Mutating a nanobody against an Alcanivorax RNA 2',3'-cyclic phosphodiesterase

The target, RNA 2',3'-cyclic phosphodiesterase from Alcanivorax: MRCFIGVHVAGRLSQDCRMLAMGLPAATPRPNLHMTLAFLGERPQGFIDKLCPALSVTAAQTSPFTLTFDRCEPFPAAQGPFLALTTDAPPQLLVLHQRIWDTLVNFGVIRESRALRPHITLAKPGQSMSIKEGQWPLPVNEICLYASEPGQQGGAPSYRPLSRFALADG

The starting binder, a 118-residue nanobody (VHH): QVQLVESGGGLVQAGGSLRLSCAASGSTSSIYVMGWYRQAPGKERELVAAINKSGRKIYYADSVKGRFTISRDNAKNTVYLQMNSLKPEDTAVYYCAASDVLTIRLYWGQGTQVTVSS

The site centers on a helical stretch of the target, where hydrophobic Met19, Leu20 and Met22 lie beside polar Arg12, Gln15, Asp16 and Arg18. It extends over the target's Gly23 and Leu24 to its strand residues Cys72, Leu83 and Trp136 and its loop carrying Met129 and Lys132. The nanobody meets the helix with its framework and all three CDR loops, while CDR3 also reaches the region beyond.

Numbering runs sequentially along each chain, without an antibody scheme, and residues below belong to the binder unless assigned to the target. Nothing here is measured experimentally: structures and outcomes alike are computational predictions.

Variant 1. Flagging p.Val101Ile/p.Leu106Gly: probably far looser than the starting design. No reliable binding pose emerges. In the starting CDR3, Val101 rests against target Gly23 and Leu24, while Leu106 covers target Asp16, Met19 and Leu20. Glycine removes that cover and makes the backbone more flexible, so it is the likelier cause, although the two mutations are not separated.

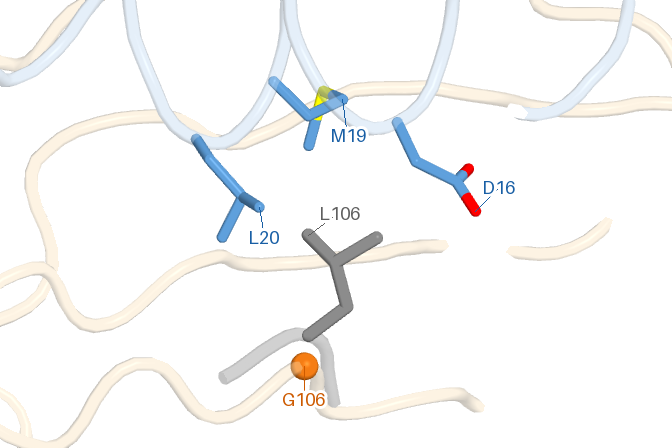
Close-up of p.Leu106Gly laid onto the earlier design's pose, with the old side chain gray, the new residue orange and target Asp16, Met19 and Leu20 blue. In every panel, a dashed line is a polar contact in that particular model; the discussion ignores those that don't recur across predictions.

Variant 2. Relative to the starting design, p.Tyr59His/p.Ser99His seems to strongly disfavor formation of the modelled complex. The binder can no longer be placed with confidence. Tyr59 in CDR2 originally lies against target Arg18, and Ser99 in CDR3 hydrogen-bonds to the backbone of target Met19. A histidine ring may be too large so near the helix, but either mutation could contribute.

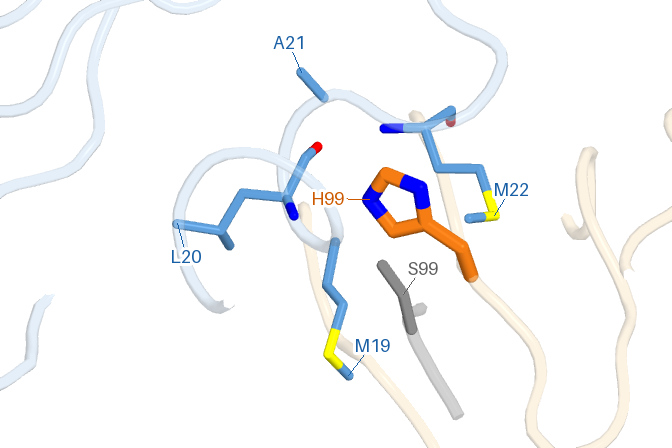
Close-up of p.Ser99His with target Met19, Leu20, Ala21 and Met22.

Variant 3. With p.Asn52Asp/p.Lys57Tyr, the nanobody is predicted to be a poorer binder than the starting design. Position 52 in CDR2 only grazes target Met22 either way. Tyr57 turns the lysine's faint contact into packing against target Met22 and Gly23, and Tyr32 also settles against that glycine. Meanwhile Ile104 loses target Leu20, suggesting that extra contact here may come at the expense of CDR3's fit.

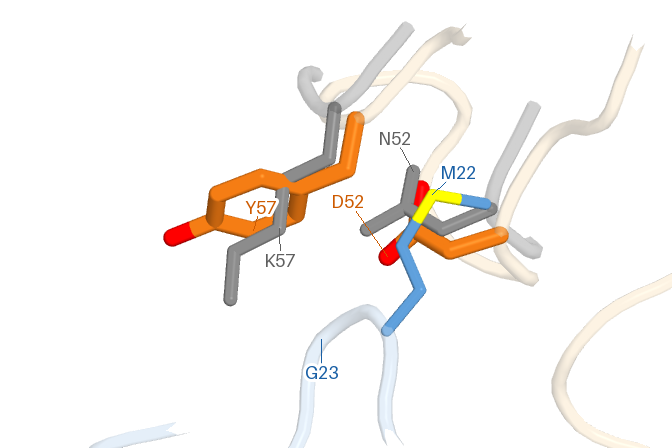
Close-up of p.Lys57Tyr and p.Asn52Asp with target Met22 and Gly23.

Variant 4. All told, the p.Ala97Gln/p.Leu102Glu/p.Ile104Met variant is predicted to bind far more weakly than the starting design. Before mutation, Ala97 sits just within reach of target Met19, the Leu102 backbone hydrogen-bonds to target Lys132, and Ile104 nestles among target Leu20, Cys72, Met129 and Lys132. Afterwards there is no dependable pose. Crowding by glutamine or the new negative charge could be responsible, but neither is isolated.

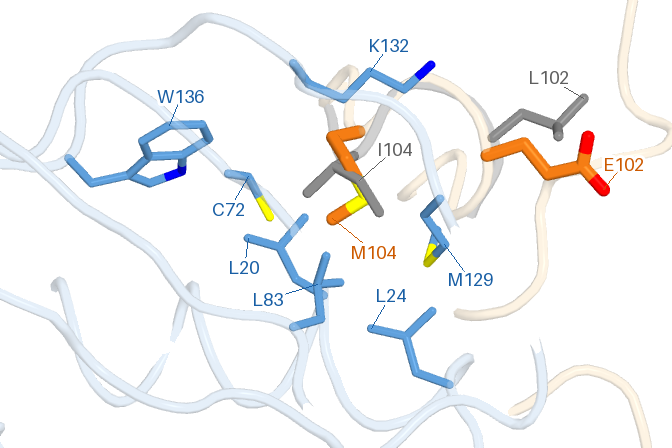
Close-up of p.Ile104Met and p.Leu102Glu laid onto the earlier design's pose, with target residues including Leu20, Cys72, Met129 and Lys132.

Variant 5. Flagging p.Ser99Asn: expected to be much looser than the starting design. This mutation alone leaves the complex without a trustworthy pose. Asparagine can form hydrogen bonds too, but it needs more room than serine, and I infer that there is little to spare beside the backbone of target Met19.

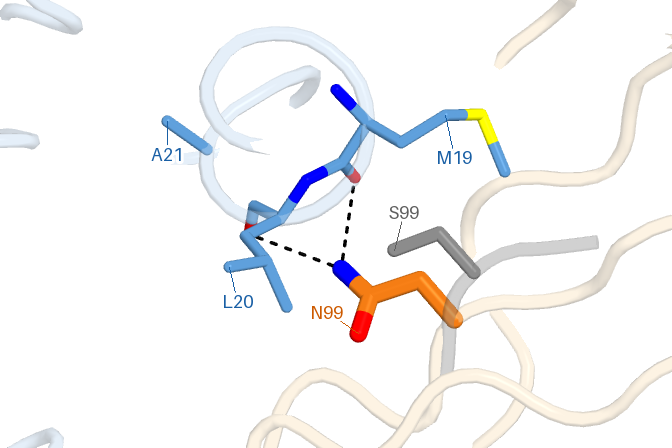
Close-up of p.Ser99Asn with target Met19, Leu20 and Ala21.

Variant 6. Relative to the starting design, p.Tyr59Trp seems to leave predicted complex formation about unchanged. Tryptophan lies against target Arg18 just as tyrosine does. Either ring offers a flat face to the arginine, and the larger one apparently adds nothing useful, so Tyr59 stays.

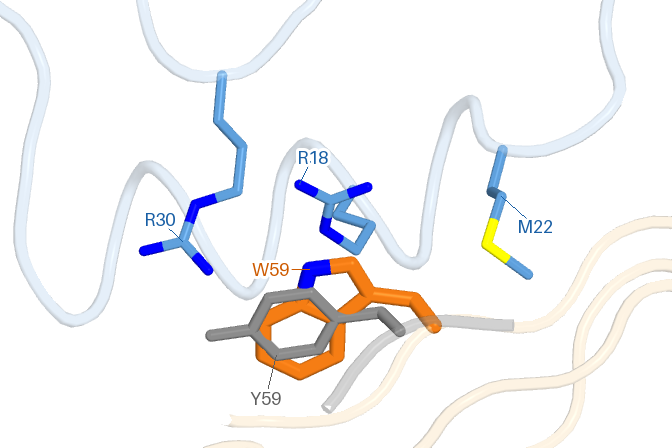
Close-up of p.Tyr59Trp with target Arg18, Met22 and Arg30.

Variant 7. Putting p.Asn52Tyr in the nanobody gives a far poorer predicted binder than the starting design. Asn52 makes only glancing contact with target Met22, yet with tyrosine no convincing complex forms. That faint contact does not explain so large a loss, though the ring might crowd the helix or disturb CDR2 itself.

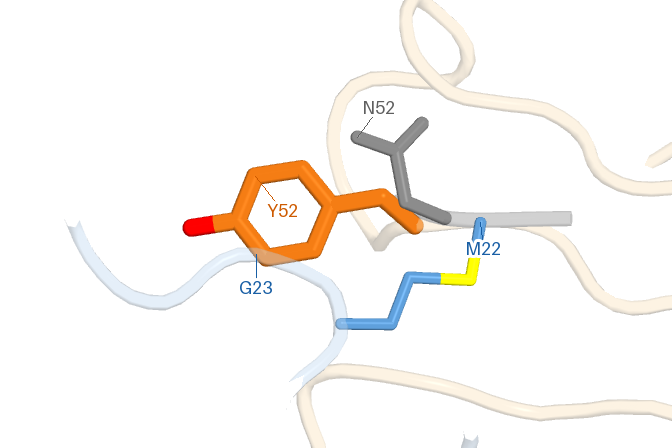
Close-up of p.Asn52Tyr with target Met22 and Gly23.

Variant 8. All told, the p.Ser99Ala variant is predicted to bind more strongly than the starting design, and it becomes the best design so far. Alanine gives up the hydrogen bond to target Met19 and instead fits its methyl group against target Met19 and Leu20. Elsewhere, Tyr37 gains a hydrogen bond to the backbone of target Asp16, and the Ile104 backbone gains one to target Trp136. Taken with the histidine and asparagine results, this suggests a cramped, greasy spot where small size matters more than hydrogen bonding.

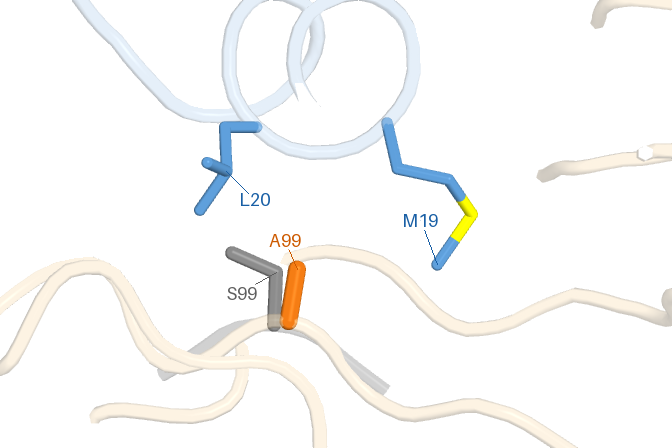
Close-up of p.Ser99Ala with target Met19 and Leu20.

Variant 9. Flagging p.Tyr32Arg/p.Tyr59Asp/p.Leu106Phe: probably indistinguishable in predicted binding from the best design so far, and not kept. Arg32 makes fuller contact with target Gly23, Asp59 forms salt bridges with target Arg18 and Arg30, and Phe106 adds target Met19 to the leucine's contacts. Against these and other gains, Tyr37 loses hydrogen bonds to the target backbone at Gln15 and Asp16, and Leu47 leaves target Arg18. The gains and losses may simply cancel.

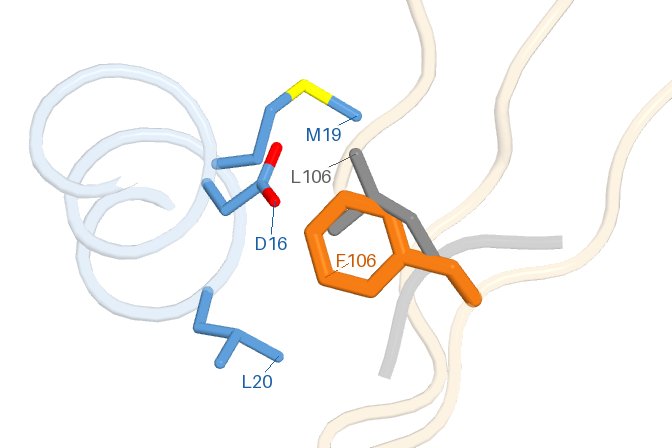
Close-up of p.Leu106Phe with target Asp16, Met19 and Leu20.

Variant 10. Relative to the best design so far, p.Ile104Met/p.Arg105Lys seems to favor formation of the modelled complex, and both mutations are carried forward. Met104 keeps target Leu20, Cys72 and Leu83, gives up target Leu24 and Trp136, and reaches target Lys132. Lys105 loses the arginine's hydrogen bond to the backbone of target Glu133. Tyr32 now lies against target Leu20 and Leu24 and hydrogen-bonds to the former's backbone, while Tyr37, Ala99 and Val101 shed some contact. Flexible methionine may let the loops resettle, but the credit belongs to the pair.

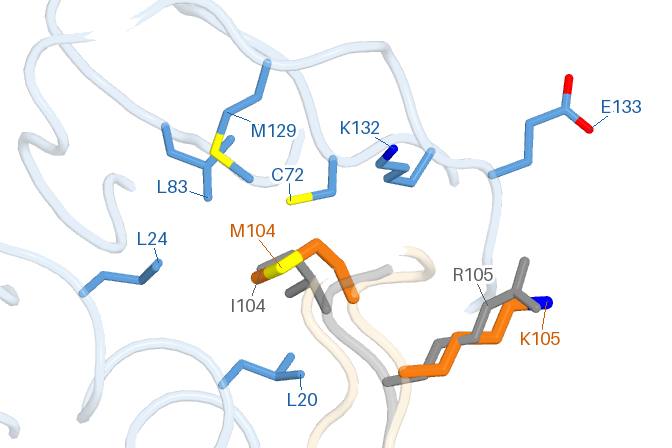
Close-up of p.Ile104Met/p.Arg105Lys with target residues including Leu20, Cys72, Leu83, Lys132 and Glu133.

Variant 11. With p.Ile58Ser/p.Lys105Ile, expect a poorer binder than the best design so far. Position 58 still just brushes target Met22, but neighboring Lys57 no longer rests against it. Ile105 lacks the lysine's light contact with target Glu133 and Gly134. A positive side chain may be preferable near that glutamate, although the CDR2 change could matter as much.

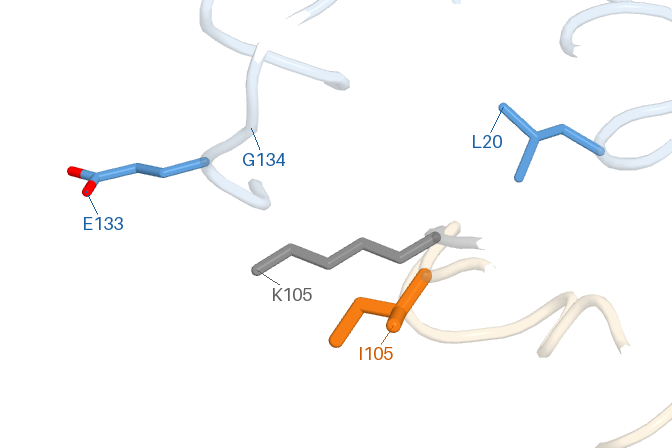
Close-up of p.Lys105Ile with target Leu20, Glu133 and Gly134.

Variant 12. All told, the p.Val101Trp variant is computed to bind about as well as the best design so far, and it is not kept. Valine skims target Leu24, Met129 and Lys132, and tryptophan, for all its size, only skims the latter two. Ala99 also loses target Leu20, and Met104 loses target Leu83. The ring seems tolerated without finding a snug place.

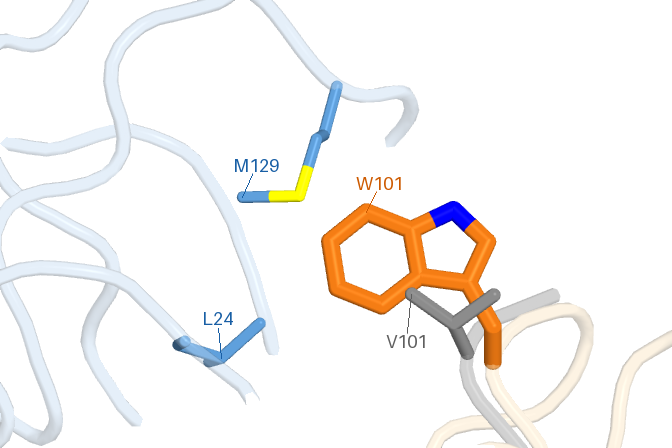
Close-up of p.Val101Trp with target Leu24 and Met129.

Variant 13. Flagging p.Ile58Thr/p.Val101Leu/p.Leu102Gln: predicted to be tighter than the best design so far, so all three are carried forward. Leu101 makes solid contact with target Met129, Gln102 preserves the backbone hydrogen bond to target Lys132, and Thr58 remains marginal to target Met22. Lys57 and Ala99 lose their packing against target Met22 and Leu20, respectively. Leucine against methionine is a good hydrophobic match and a plausible explanation, but the two polar replacements may help as well.

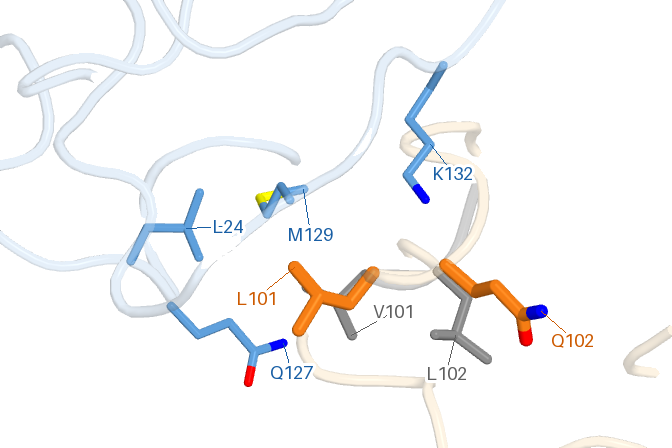
Close-up of p.Val101Leu and p.Leu102Gln with target Leu24, Gln127, Met129 and Lys132.

Variant 14. Relative to the best design so far, p.Tyr32Pro/p.Ala97Gly/p.Leu101Val is predicted to strongly disfavor complex formation. Pro32 retains only target Gly23, losing the tyrosine's hydrogen bond and its contact with target Leu20 and Leu24. Val101 and Ala99 pick up contacts around the helix, but positions 101 and 104 both release target Met129. Gly97, like alanine, hardly reaches target Met19. Proline and glycine also alter backbone preferences, so loop shape may matter more than any lost contact.

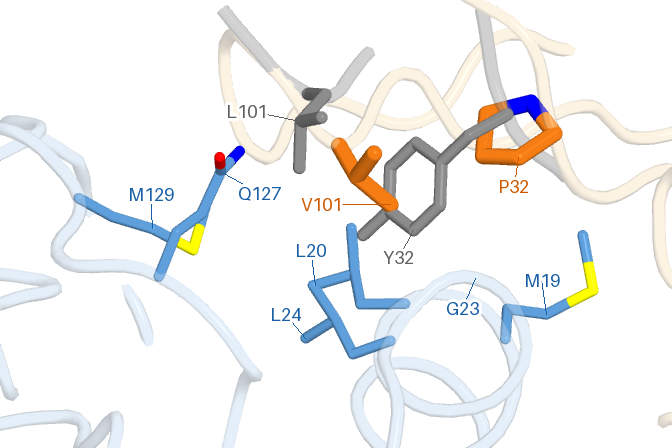
Close-up of p.Leu101Val and p.Tyr32Pro with target residues including Leu20, Gly23, Leu24 and Met129.

Variant 15. With p.Tyr32Asp in the binder, predicted affinity is on par with the best design so far, which stays unchanged. Aspartate loses the ring's packing and the hydrogen bond to target Leu20, leaving only a light touch on target Gly23. Met104 also loses target Met129. In possible compensation, Ala99 meets target Leu20 and Leu101 meets target Leu24. Tyr32 is thus more replaceable than its contacts suggest.

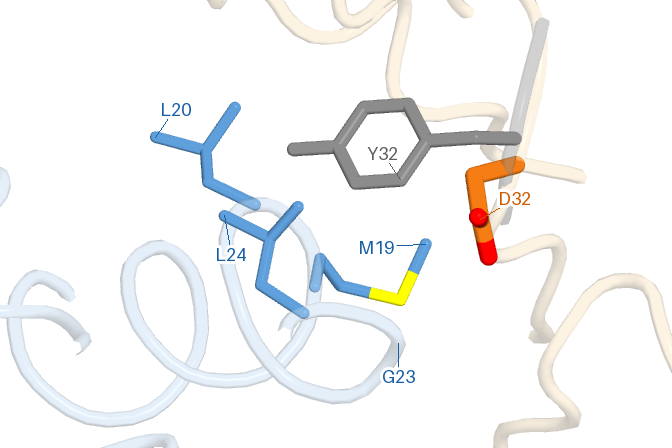
Close-up of p.Tyr32Asp with target Met19, Leu20, Gly23 and Leu24.

Variant 16. All told, the p.Tyr32Asp/p.Lys53Gly/p.Arg56Gly variant is expected to bind much like the best design so far, and it is not kept. The contacts shift as they do with Asp32 alone. Positions 53 and 56 in CDR2 have no persistent contact with the target before or after, which probably explains why removing their positive side chains changes little.

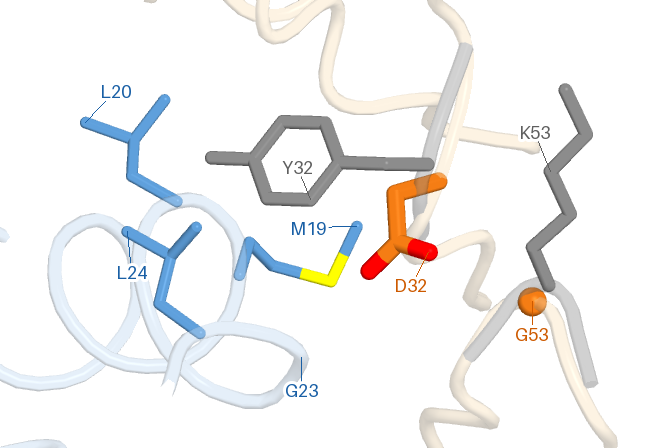
Close-up of p.Tyr32Asp and p.Lys53Gly with target Met19, Leu20, Gly23 and Leu24.

Variant 17. Flagging p.Tyr32Ala/p.Gly35Leu: predicted to be far looser than the best design so far. No well-defined pose remains. Alanine removes the ring that meets target Leu20, Gly23 and Leu24, but aspartate does so at little cost. Suspicion therefore falls on position 35, where glycine lies just by target Met19 and leucine may not fit. That mutation is not tested alone.

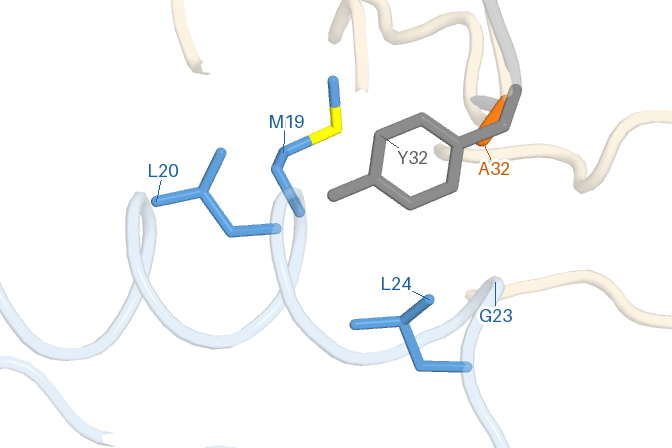
Close-up of p.Tyr32Ala laid onto the earlier design's pose, with target Met19, Leu20, Gly23 and Leu24.

Variant 18. With p.Ser30Gly/p.Tyr59Asp in the binder, modelled binding is about level with the best design so far, and neither is kept. Position 30 has no lasting target contact either way. Asp59 exchanges aromatic packing against target Arg18 for a salt bridge with it. The trade looks even, perhaps because pairing charges costs them some of their hydration.

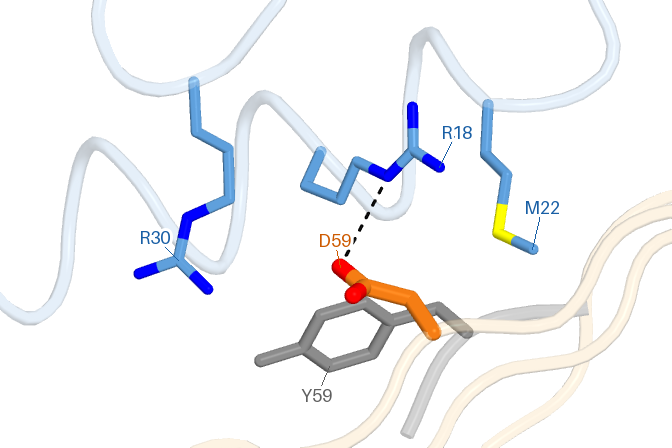
Close-up of p.Tyr59Asp with target Arg18, Met22 and Arg30.

The best design overall is variant 13, carrying p.Ile58Thr/p.Ser99Ala/p.Val101Leu/p.Leu102Gln/p.Ile104Met/p.Arg105Lys. It has a confidently modelled interface and is predicted to bind far better than the starting design.

Its sequence: QVQLVESGGGLVQAGGSLRLSCAASGSTSSIYVMGWYRQAPGKERELVAAINKSGRKTYYADSVKGRFTISRDNAKNTVYLQMNSLKPEDTAVYYCAAADLQTMKLYWGQGTQVTVSS

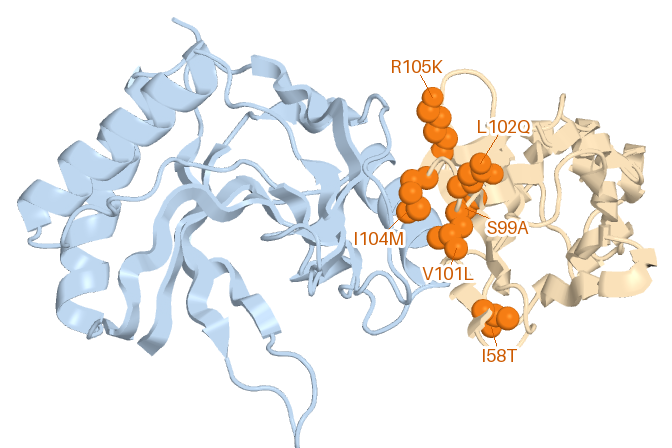
The whole final complex, with the target pale blue, the binder pale orange and side chains that differ from the start as orange spheres.

For this target, the predictions favor close hydrophobic cover of the helix. Val33, Tyr37, Leu47, Ala50 and Leu106 surround target Met19, Leu20 and Met22, with hydrogen bonds from Tyr37 to target Asp16 and from the Leu47 backbone to target Gln15. Of these, only Leu106 is ever mutated, so the others' roles rest on the modelled structure. Position 99 does best as a small, nonpolar alanine, the only improvement traced to a single mutation.

Further along CDR3, the favored combination puts Leu101 against target Met129 and Met104 among target Leu20, Cys72, Met129 and Lys132. Position 102 hydrogen-bonds through its backbone as either leucine or glutamine, and a positive charge may help at 105. Position 59 accepts tyrosine, tryptophan or aspartate opposite target Arg18, and position 32 accepts tyrosine or aspartate.

The predictions argue against larger side chains at 99 and tyrosine at 52. Less certainly, since the evidence comes from combined mutations, they also discourage bulk at 35 or 97, proline at 32 and glycine at 97 or 106. Near this helix, a small residue with little target contact should not be assumed to have room to grow.